# Varying an antibody against UPF0102 protein B551_0207795

Our target is B551_0207795, a UPF0102 protein from Burkholderiales. The site we are looking at combines a helix, a short strand, nearby loops and both ends of the chain.

Here is the target: MRTFKSTAHDPARRSAAGSGAGSETEAKDTSKARGERAEARALAYLQGQGLALVVRNYRCKGGELDLVMRAPDGTLVFVEVRSRSSDAFGGALASITVTKRQRILQAANHYLATLDHAPRCRLDVVAIGPRRLEWLRDAFGAGESE

And here is our starting antibody Fv: VH: QVQLQQSDAELVKPGASVKISCKASGYDSTSYALHWAKQKPEQGLEWIGYIIILFGFAKYNEKFKGKATLTADKSSSTAYMQLNSLTSEDSAVYFCKRDDGDHWGQGTTLTVSS VL: DIQMTQSPASLSVSVGETVTITCRASENVYGSVAWYQQKQGKSPQLLVYADSPAADGVPSRFSGSGSGTQYSLKINSLQSEDFGSYYCQHYLRLPLTFGGGTRLEIK

Predicted structure:
Amino acid sequence: MRTFKSTAHDPARRSAAGSGAGSETEAKDTSKARGERAEARALAYLQGQGLALVVRNYRCKGGELDLVMRAPDGTLVFVEVRSRSSDAFGGALASITVTKRQRILQAANHYLATLDHAPRCRLDVVAIGPRRLEWLRDAFGAGESE
Amino acid sequence: QVQLQQSDAELVKPGASVKISCKASGYDSTSYALHWAKQKPEQGLEWIGYIIILFGFAKYNEKFKGKATLTADKSSSTAYMQLNSLTSEDSAVYFCKRDDGDHWGQGTTLTVSS
Amino acid sequence: DIQMTQSPASLSVSVGETVTITCRASENVYGSVAWYQQKQGKSPQLLVYADSPAADGVPSRFSGSGSGTQYSLKINSLQSEDFGSYYCQHYLRLPLTFGGGTRLEIK
């Protein structure tokens, strides 16, 4: 049973790229502007790795996702971006609280409900420190309890 | 080696519920959707729905809403289908299948008999 | 919902014959059709997609074709192991639906 053809693209199913249609606004809101800069770095990195942007800052009731990306094989990649004050990334995944994981999962489920097919999916974390970026693939994979 | 191992055949009485399992191994089972299908004797296949184990997210064929409930245990890479308020119309072989490729469970025969 | 109307419901044929099984979709499915074979007491197995070569390990005597609403599975030079049931299935969008099946029997 199959819900999607091979990774050969389907031009009729193009999605619109993210928000922020070219408006130049000064960074007056320091909290929001800092988050946007970290997300922009993560996005540029992931695009350089071959992933395509589907949507940024996806929000729903009770949930939020920083990035939704698509890998070359068609896999949907839900990305949480973490900004850290140090380059010690060993705690990046552990610093994501149970509540934050639930919010991420709620937004992912809300996005999945809009699809008319059964996608292949994963969850990734991008941790950004002052001098280092770490991409934690499949961060909430099988065998993880919660 | 992709494997989908389903639970054993069930013989149950009308009005009962049953829970059929499908244990996935040999691949990243959390990433792929896992479909369920029903096949009655001498009849074709009907798609019931799918679940993504990673999220516990399920979508259903409207025909099976209220009859079937799909759940998953991520730590054991196992999907479950519960069938409620069983009648003789629910007697069938039930299959799980991975969305991509040609990977089917062996089938679970459900017999509802008084 | 997209309906798949499969014909014939059964065929009685001899080894060596060529058969064609057809499916009509109730609307354009843009080539998103798969064909399955099922032996008695076994799970279905993928044979072909309508727009691509046979699946790995499937003999070249099986071929799928079609477009729009009309799709066919062709089996050239039937072998004794080809007897069983055949199903078409669309995968354009949910809900997924199957044809009613074709039972292929020895004449």

Every structure and binding effect I describe is computed, and nothing has been measured. Numbering runs sequentially along each chain. H: and L: mark the antibody's heavy and light chains, and unprefixed residues are the target's. Each round builds on the best design so far, the reference.

## Round 1: H:Y50R + H:I52L

We begin with H:Y50, which rests on A118, and H:I52, which touches L112 and C121. Next to the reference, this variant is predicted to bind far worse. No reliable pose emerges, so I can only suggest that added charge or altered branching suits this nonpolar patch poorly.

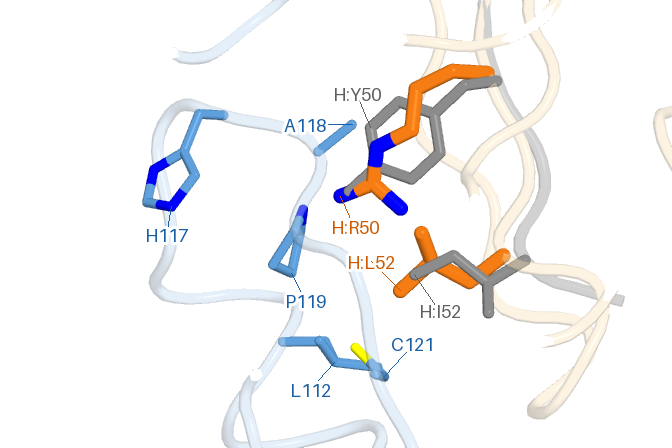
H:Y50R + H:I52L on the earlier pose near L112, A118 and C121, with old side chains gray, new ones orange and target residues blue. Throughout, dashed lines are the polar contacts of just the one model drawn; the text follows the consensus of the predictions, so the two can differ.

## Round 2: L:D51N

In CDR-L2, L:D51 forms a salt bridge with K5. The thing to know about this change is that it strengthens the predicted interaction, so we keep it. The neutral asparagine has no lasting target contact, leaving the gain unexplained.

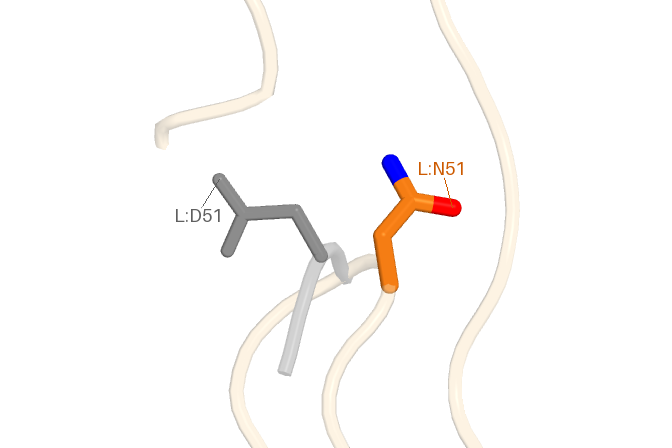
L:D51N, with the old binder laid onto the new pose and no target residue close enough to draw.

## Round 3: H:K59Y + L:L92E

H:K59 hydrogen-bonds to the backbone of A113 and L115, while L:L92 has no steady partner. With these changes, the antibody is expected to bind much less tightly. Its placement becomes uncertain. Lysine may suit exposed carbonyls at the helix's end, but we cannot separate the two changes.

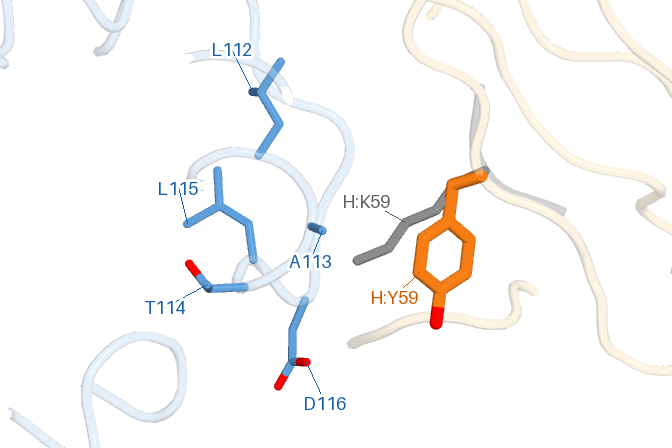
H:K59Y beside A113 and L115.

## Round 4: H:F55V + L:P53K

In CDR-H2, H:F55 sits against F78, L105, A108, L112, C121 and L123. L:P53 makes no regular contact. This variant's modelled grip is tighter than before, and both changes stay.

Valine keeps L105 and a backbone hydrogen bond to N109, while the lysine finds no partner. New hydrogen bonds join H:S31 to R120 and H:L54 to A142. Perhaps the smaller side chain lets the heavy-chain loops settle, though either change could contribute.

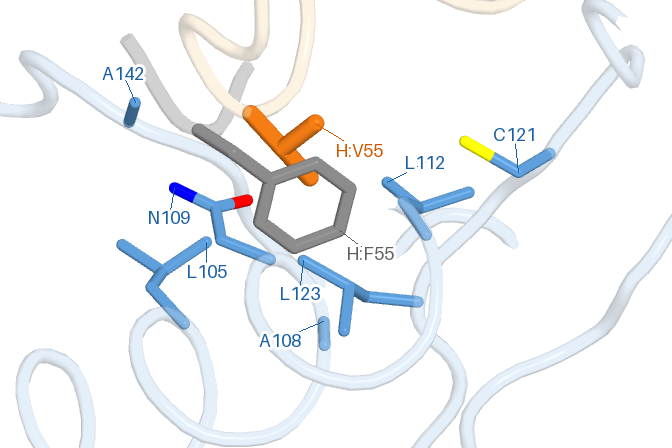
H:F55V among L105, N109, L112 and C121.

## Round 5: H:G101S + L:L92Y

Both old residues make backbone hydrogen bonds, H:G101 with M1 and L:L92 now with S6. Compared with the reference, the variant is predicted to bind better, and we carry it forward. Neither new residue holds the target steadily. H:D28 gains contact with R120 while several bonds to the target's N-terminal tail disappear, so the cause is unclear.

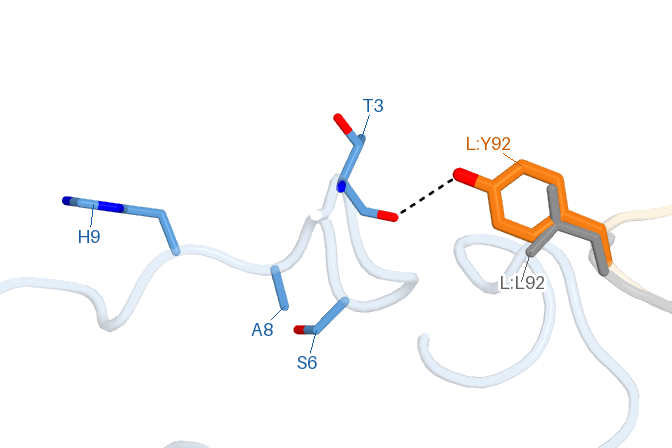
L:L92Y near T3, S6 and H9.

## Round 6: H:S101G

Now H:S101 in CDR-H3, which lacks a steady contact, returns to glycine. This change weakens the computed interaction, even though the backbone bond to M1 comes back. So serine itself helps here, possibly by making the loop less flexible.

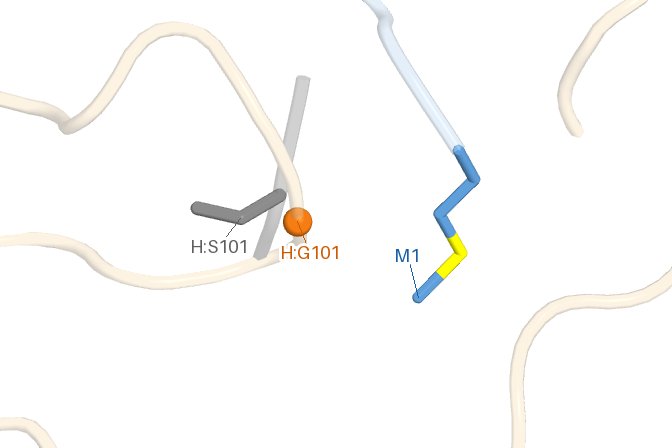
H:S101G beside M1, with the old binder laid onto the new pose.

## Round 7: L:Y30D + L:Y92E

L:Y30 only grazes R2, and L:Y92 has no regular partner. With both made acidic, the antibody is expected to bind about as tightly, so the reference stands. The aspartate engages nothing steadily, and the glutamate makes a backbone hydrogen bond to K5. Neither ring seems essential.

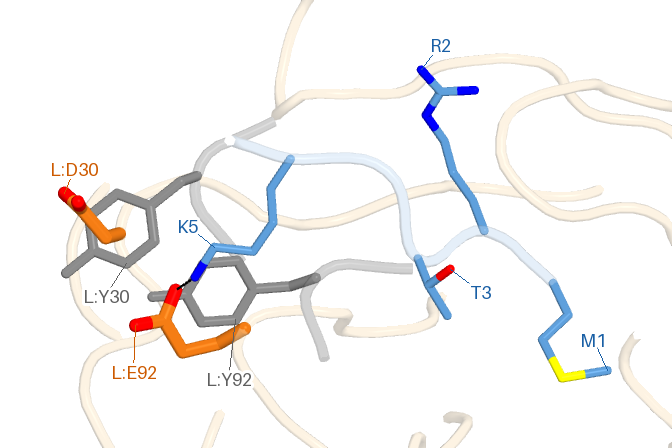
L:Y30D + L:Y92E near R2 and K5.

## Round 8: H:Y32D + H:I52A + H:K59Y

H:Y32 lies against R120 and hydrogen-bonds to it, H:I52 touches L112, P119 and C121, and H:K59 holds the backbone of A113 and L115. The variant's predicted grip is far looser than before. We get no trustworthy pose, but disturbing three contact points together plausibly removes too much support.

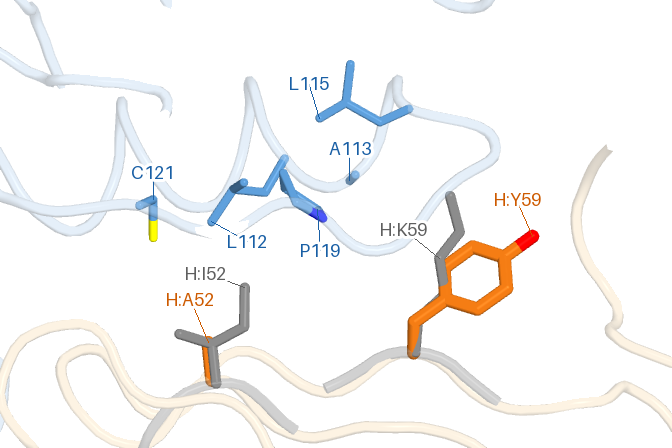
H:I52A + H:K59Y on the earlier pose, near A113, L115, P119 and C121.

## Round 9: L:K53R + L:A55P + L:L94T

Of these three, only L:L94 in CDR-L3 engages the target, resting on D116 and H117 and pairing backbones with D116. Against the reference, the variant is predicted to bind worse.

The pose shifts. Threonine loses those contacts, arginine makes none, proline just brushes M1, and H:K59 loses its bond to A113. I suspect the missing leucine, though this round does not isolate it.

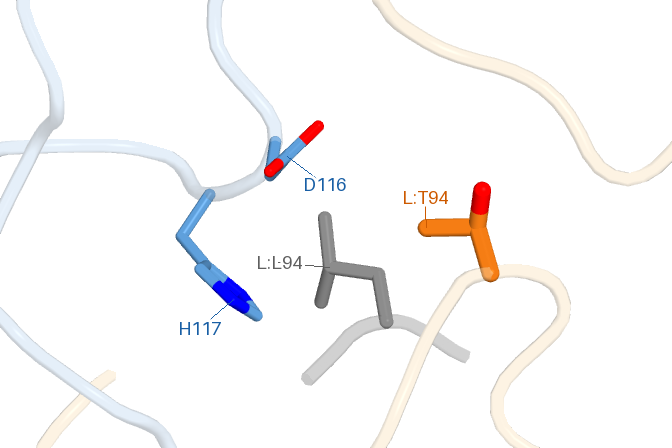
L:L94T beside D116 and H117.

## Round 10: H:V55F + L:Y91F + L:L94T

H:V55 touches L105 and C121, L:Y91 has no steady contact, and L:L94 holds D116 and H117. What to know about this trio is that it greatly weakens the modelled interaction.

H:F55 reaches more of the hydrophobic patch and L:F91 meets F4, but threonine hardly reaches D116. The antibody moves, and H:D28 and H:S31 lose their bonds to R120. Extra bulk may be compounding the loss of leucine.

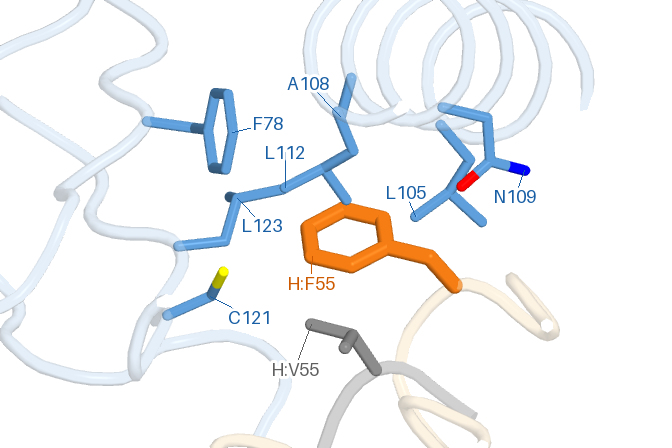
H:V55F among F78, L105, L112 and C121.

## Round 11: H:T30I + L:N51G + L:Y91N

None of these residues touches the target consistently in the reference. With the three changes, the antibody is expected to bind more tightly, and we adopt them all. L:N91 skims F4, and the other two remain unengaged. The contacts do not explain the improvement.

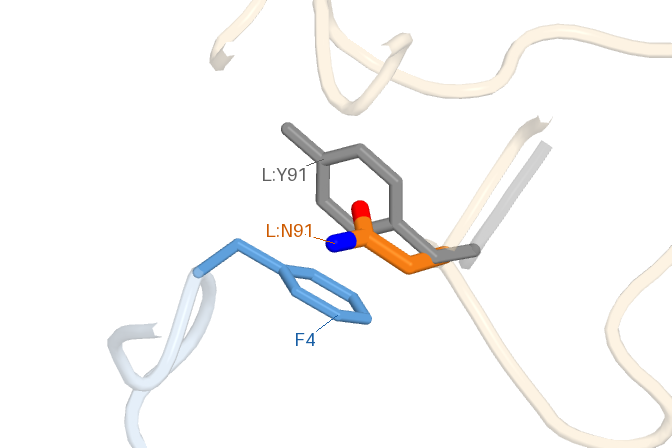
L:Y91N beside F4.

## Round 12: H:L34M + L:Y92L

H:L34 has no target partner, and L:Y92 now brushes K5. The variant's computed grip is hardly tighter or looser than before, so we keep the reference. Neither replacement makes a lasting contact, which may be why both are tolerated.

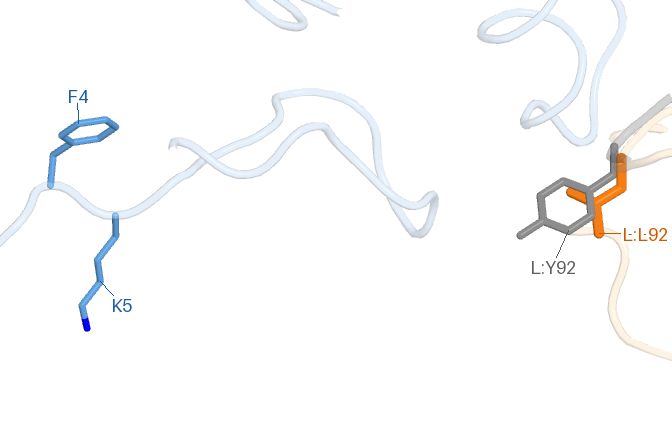
L:Y92L near F4 and K5.

## Round 13: H:D99M + H:D100G + L:Y92L

These residues lightly touch A118, M1 and K5, respectively. Next to the reference, the variant is predicted to bind far worse, and it has no dependable pose. Since L:Y92L is tolerated in round 12, suspicion falls on the CDR-H3 changes, which might disturb that loop's shape or charge.

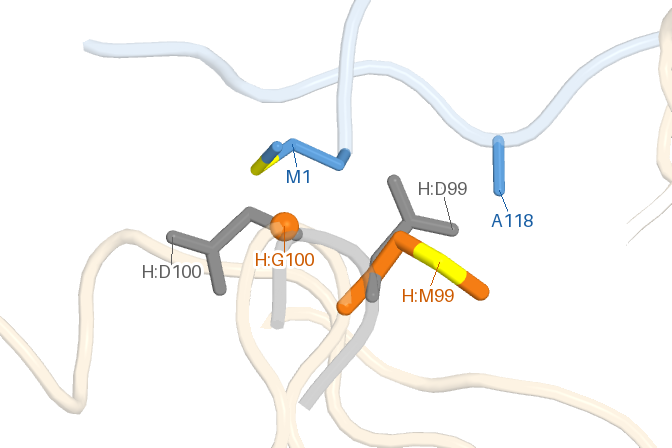
H:D99M + H:D100G on the earlier pose, near M1 and A118.

## Round 14: L:L94P

Here we change only the leucine that lies on D116 and H117 and bonds to the D116 backbone. This sharply weakens the predicted interaction. Proline scarcely meets D116, the pose moves, and H:K59 again loses its bond to A113. Proline has no amide hydrogen and restricts the backbone, which probably spoils the pairing.

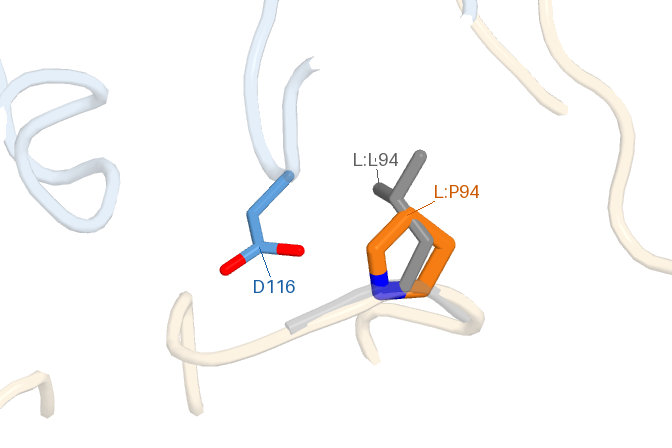
L:L94P beside D116, with the old binder laid onto the new pose.

## Round 15: H:D100Q + L:Y92R

H:D100 grazes M1, and L:Y92 grazes K5. With these changes, we expect about equally tight binding, and the reference stays. Glutamine lightly touches R2, P119 and R120, while arginine finds no steady partner. Apparently the charge on H:D100 is dispensable.

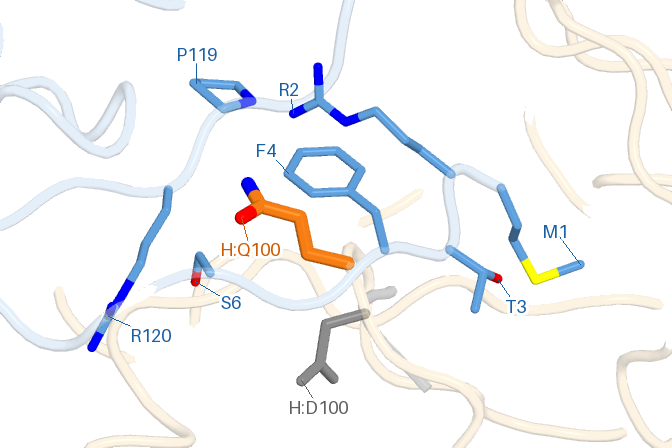
H:D100Q near M1, R2, P119 and R120.

## Round 16: H:V55W + H:S101N + L:S32Q

H:V55 rests on L105 and C121, H:S101 now brushes M1, and L:S32 is unengaged. The variant's modelled grip is much looser than before.

Tryptophan spreads across the hydrophobic patch and hydrogen-bonds to N109, while the other two make no steady contact. The pose shifts, and H:K74 leaves G141. The large ring may push the antibody out of position, though its companions could share the blame.

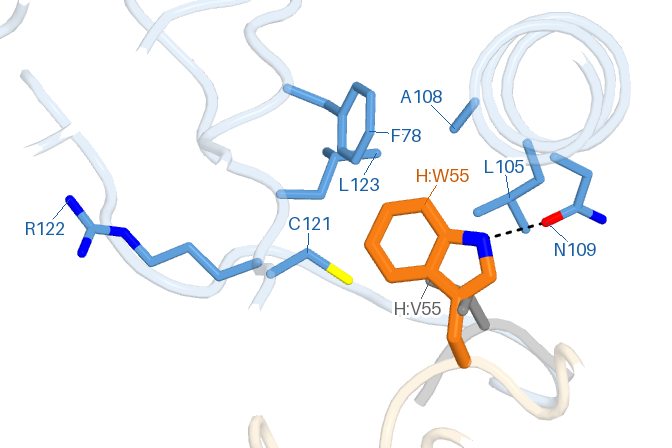
H:V55W among F78, L105, N109 and L123.

## Round 17: H:S31G + H:I52Y + H:F57P

H:S31 bonds to R120 and C121, H:I52 touches P119 and C121, and H:F57 covers N109, L112 and A113. Beside the reference, this variant is predicted to bind worse.

Tyrosine adds hydrogen bonds to the A118 and P119 backbone, and proline still meets the helix. Glycine keeps only the C121 bond, and in the shifted pose H:Y32 also loses its bond to R120. Those losses may outweigh the gains.

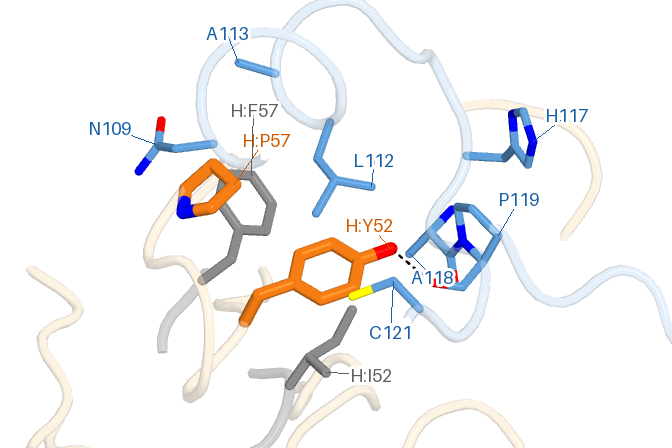
H:I52Y + H:F57P near L112, A113, A118 and P119.

## What this target wants

Our best design comes from round 11 and is predicted to bind far better than the start. It carries H:T30I + H:F55V + H:G101S + L:D51G + L:P53K + L:Y91N + L:L92Y.

Here is its sequence: VH: QVQLQQSDAELVKPGASVKISCKASGYDSISYALHWAKQKPEQGLEWIGYIIILVGFAKYNEKFKGKATLTADKSSSTAYMQLNSLTSEDSAVYFCKRDDSDHWGQGTTLTVSS VL: DIQMTQSPASLSVSVGETVTITCRASENVYGSVAWYQQKQGKSPQLLVYAGSKAADGVPSRFSGSGSGTQYSLKINSLQSEDFGSYYCQHNYRLPLTFGGGTRLEIK

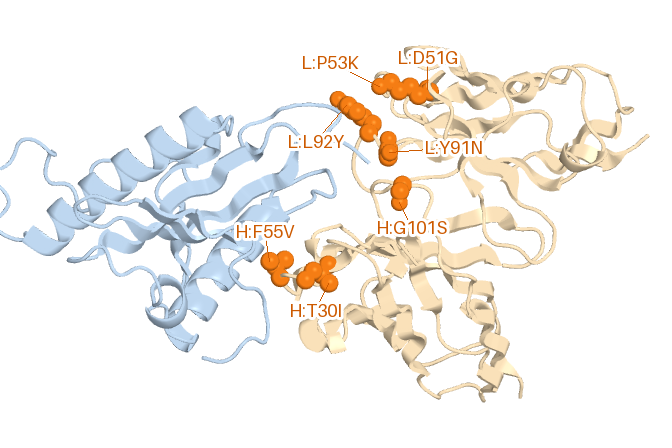
The final complex, with the target pale blue, the antibody pale orange and side chains that differ from the start as orange spheres.

So what do the predictions favor? They favor acidic and hydrogen-bonding partners around R120, supplied by H:D28, H:S31 and H:Y32. Across the helix, strand and adjoining loops, they favor a hydrophobic face of H:Y50, H:I52, H:L54, H:F57 and a compact H:V55. Where the helix ends, they favor H:K59 donating hydrogen bonds to the backbone and L:L94 pairing with D116. With little direct contact, serine beats glycine at H:101, and a neutral residue beats aspartate at L:51, while L:92 appears tolerant.

The predictions argue against proline at L:94. More tentatively, because these changes come in groups, they disfavor threonine there, large rings at H:55, and replacing H:I52, H:K59 or H:D99. Above all, they favor preserving the pose over simply adding contacts.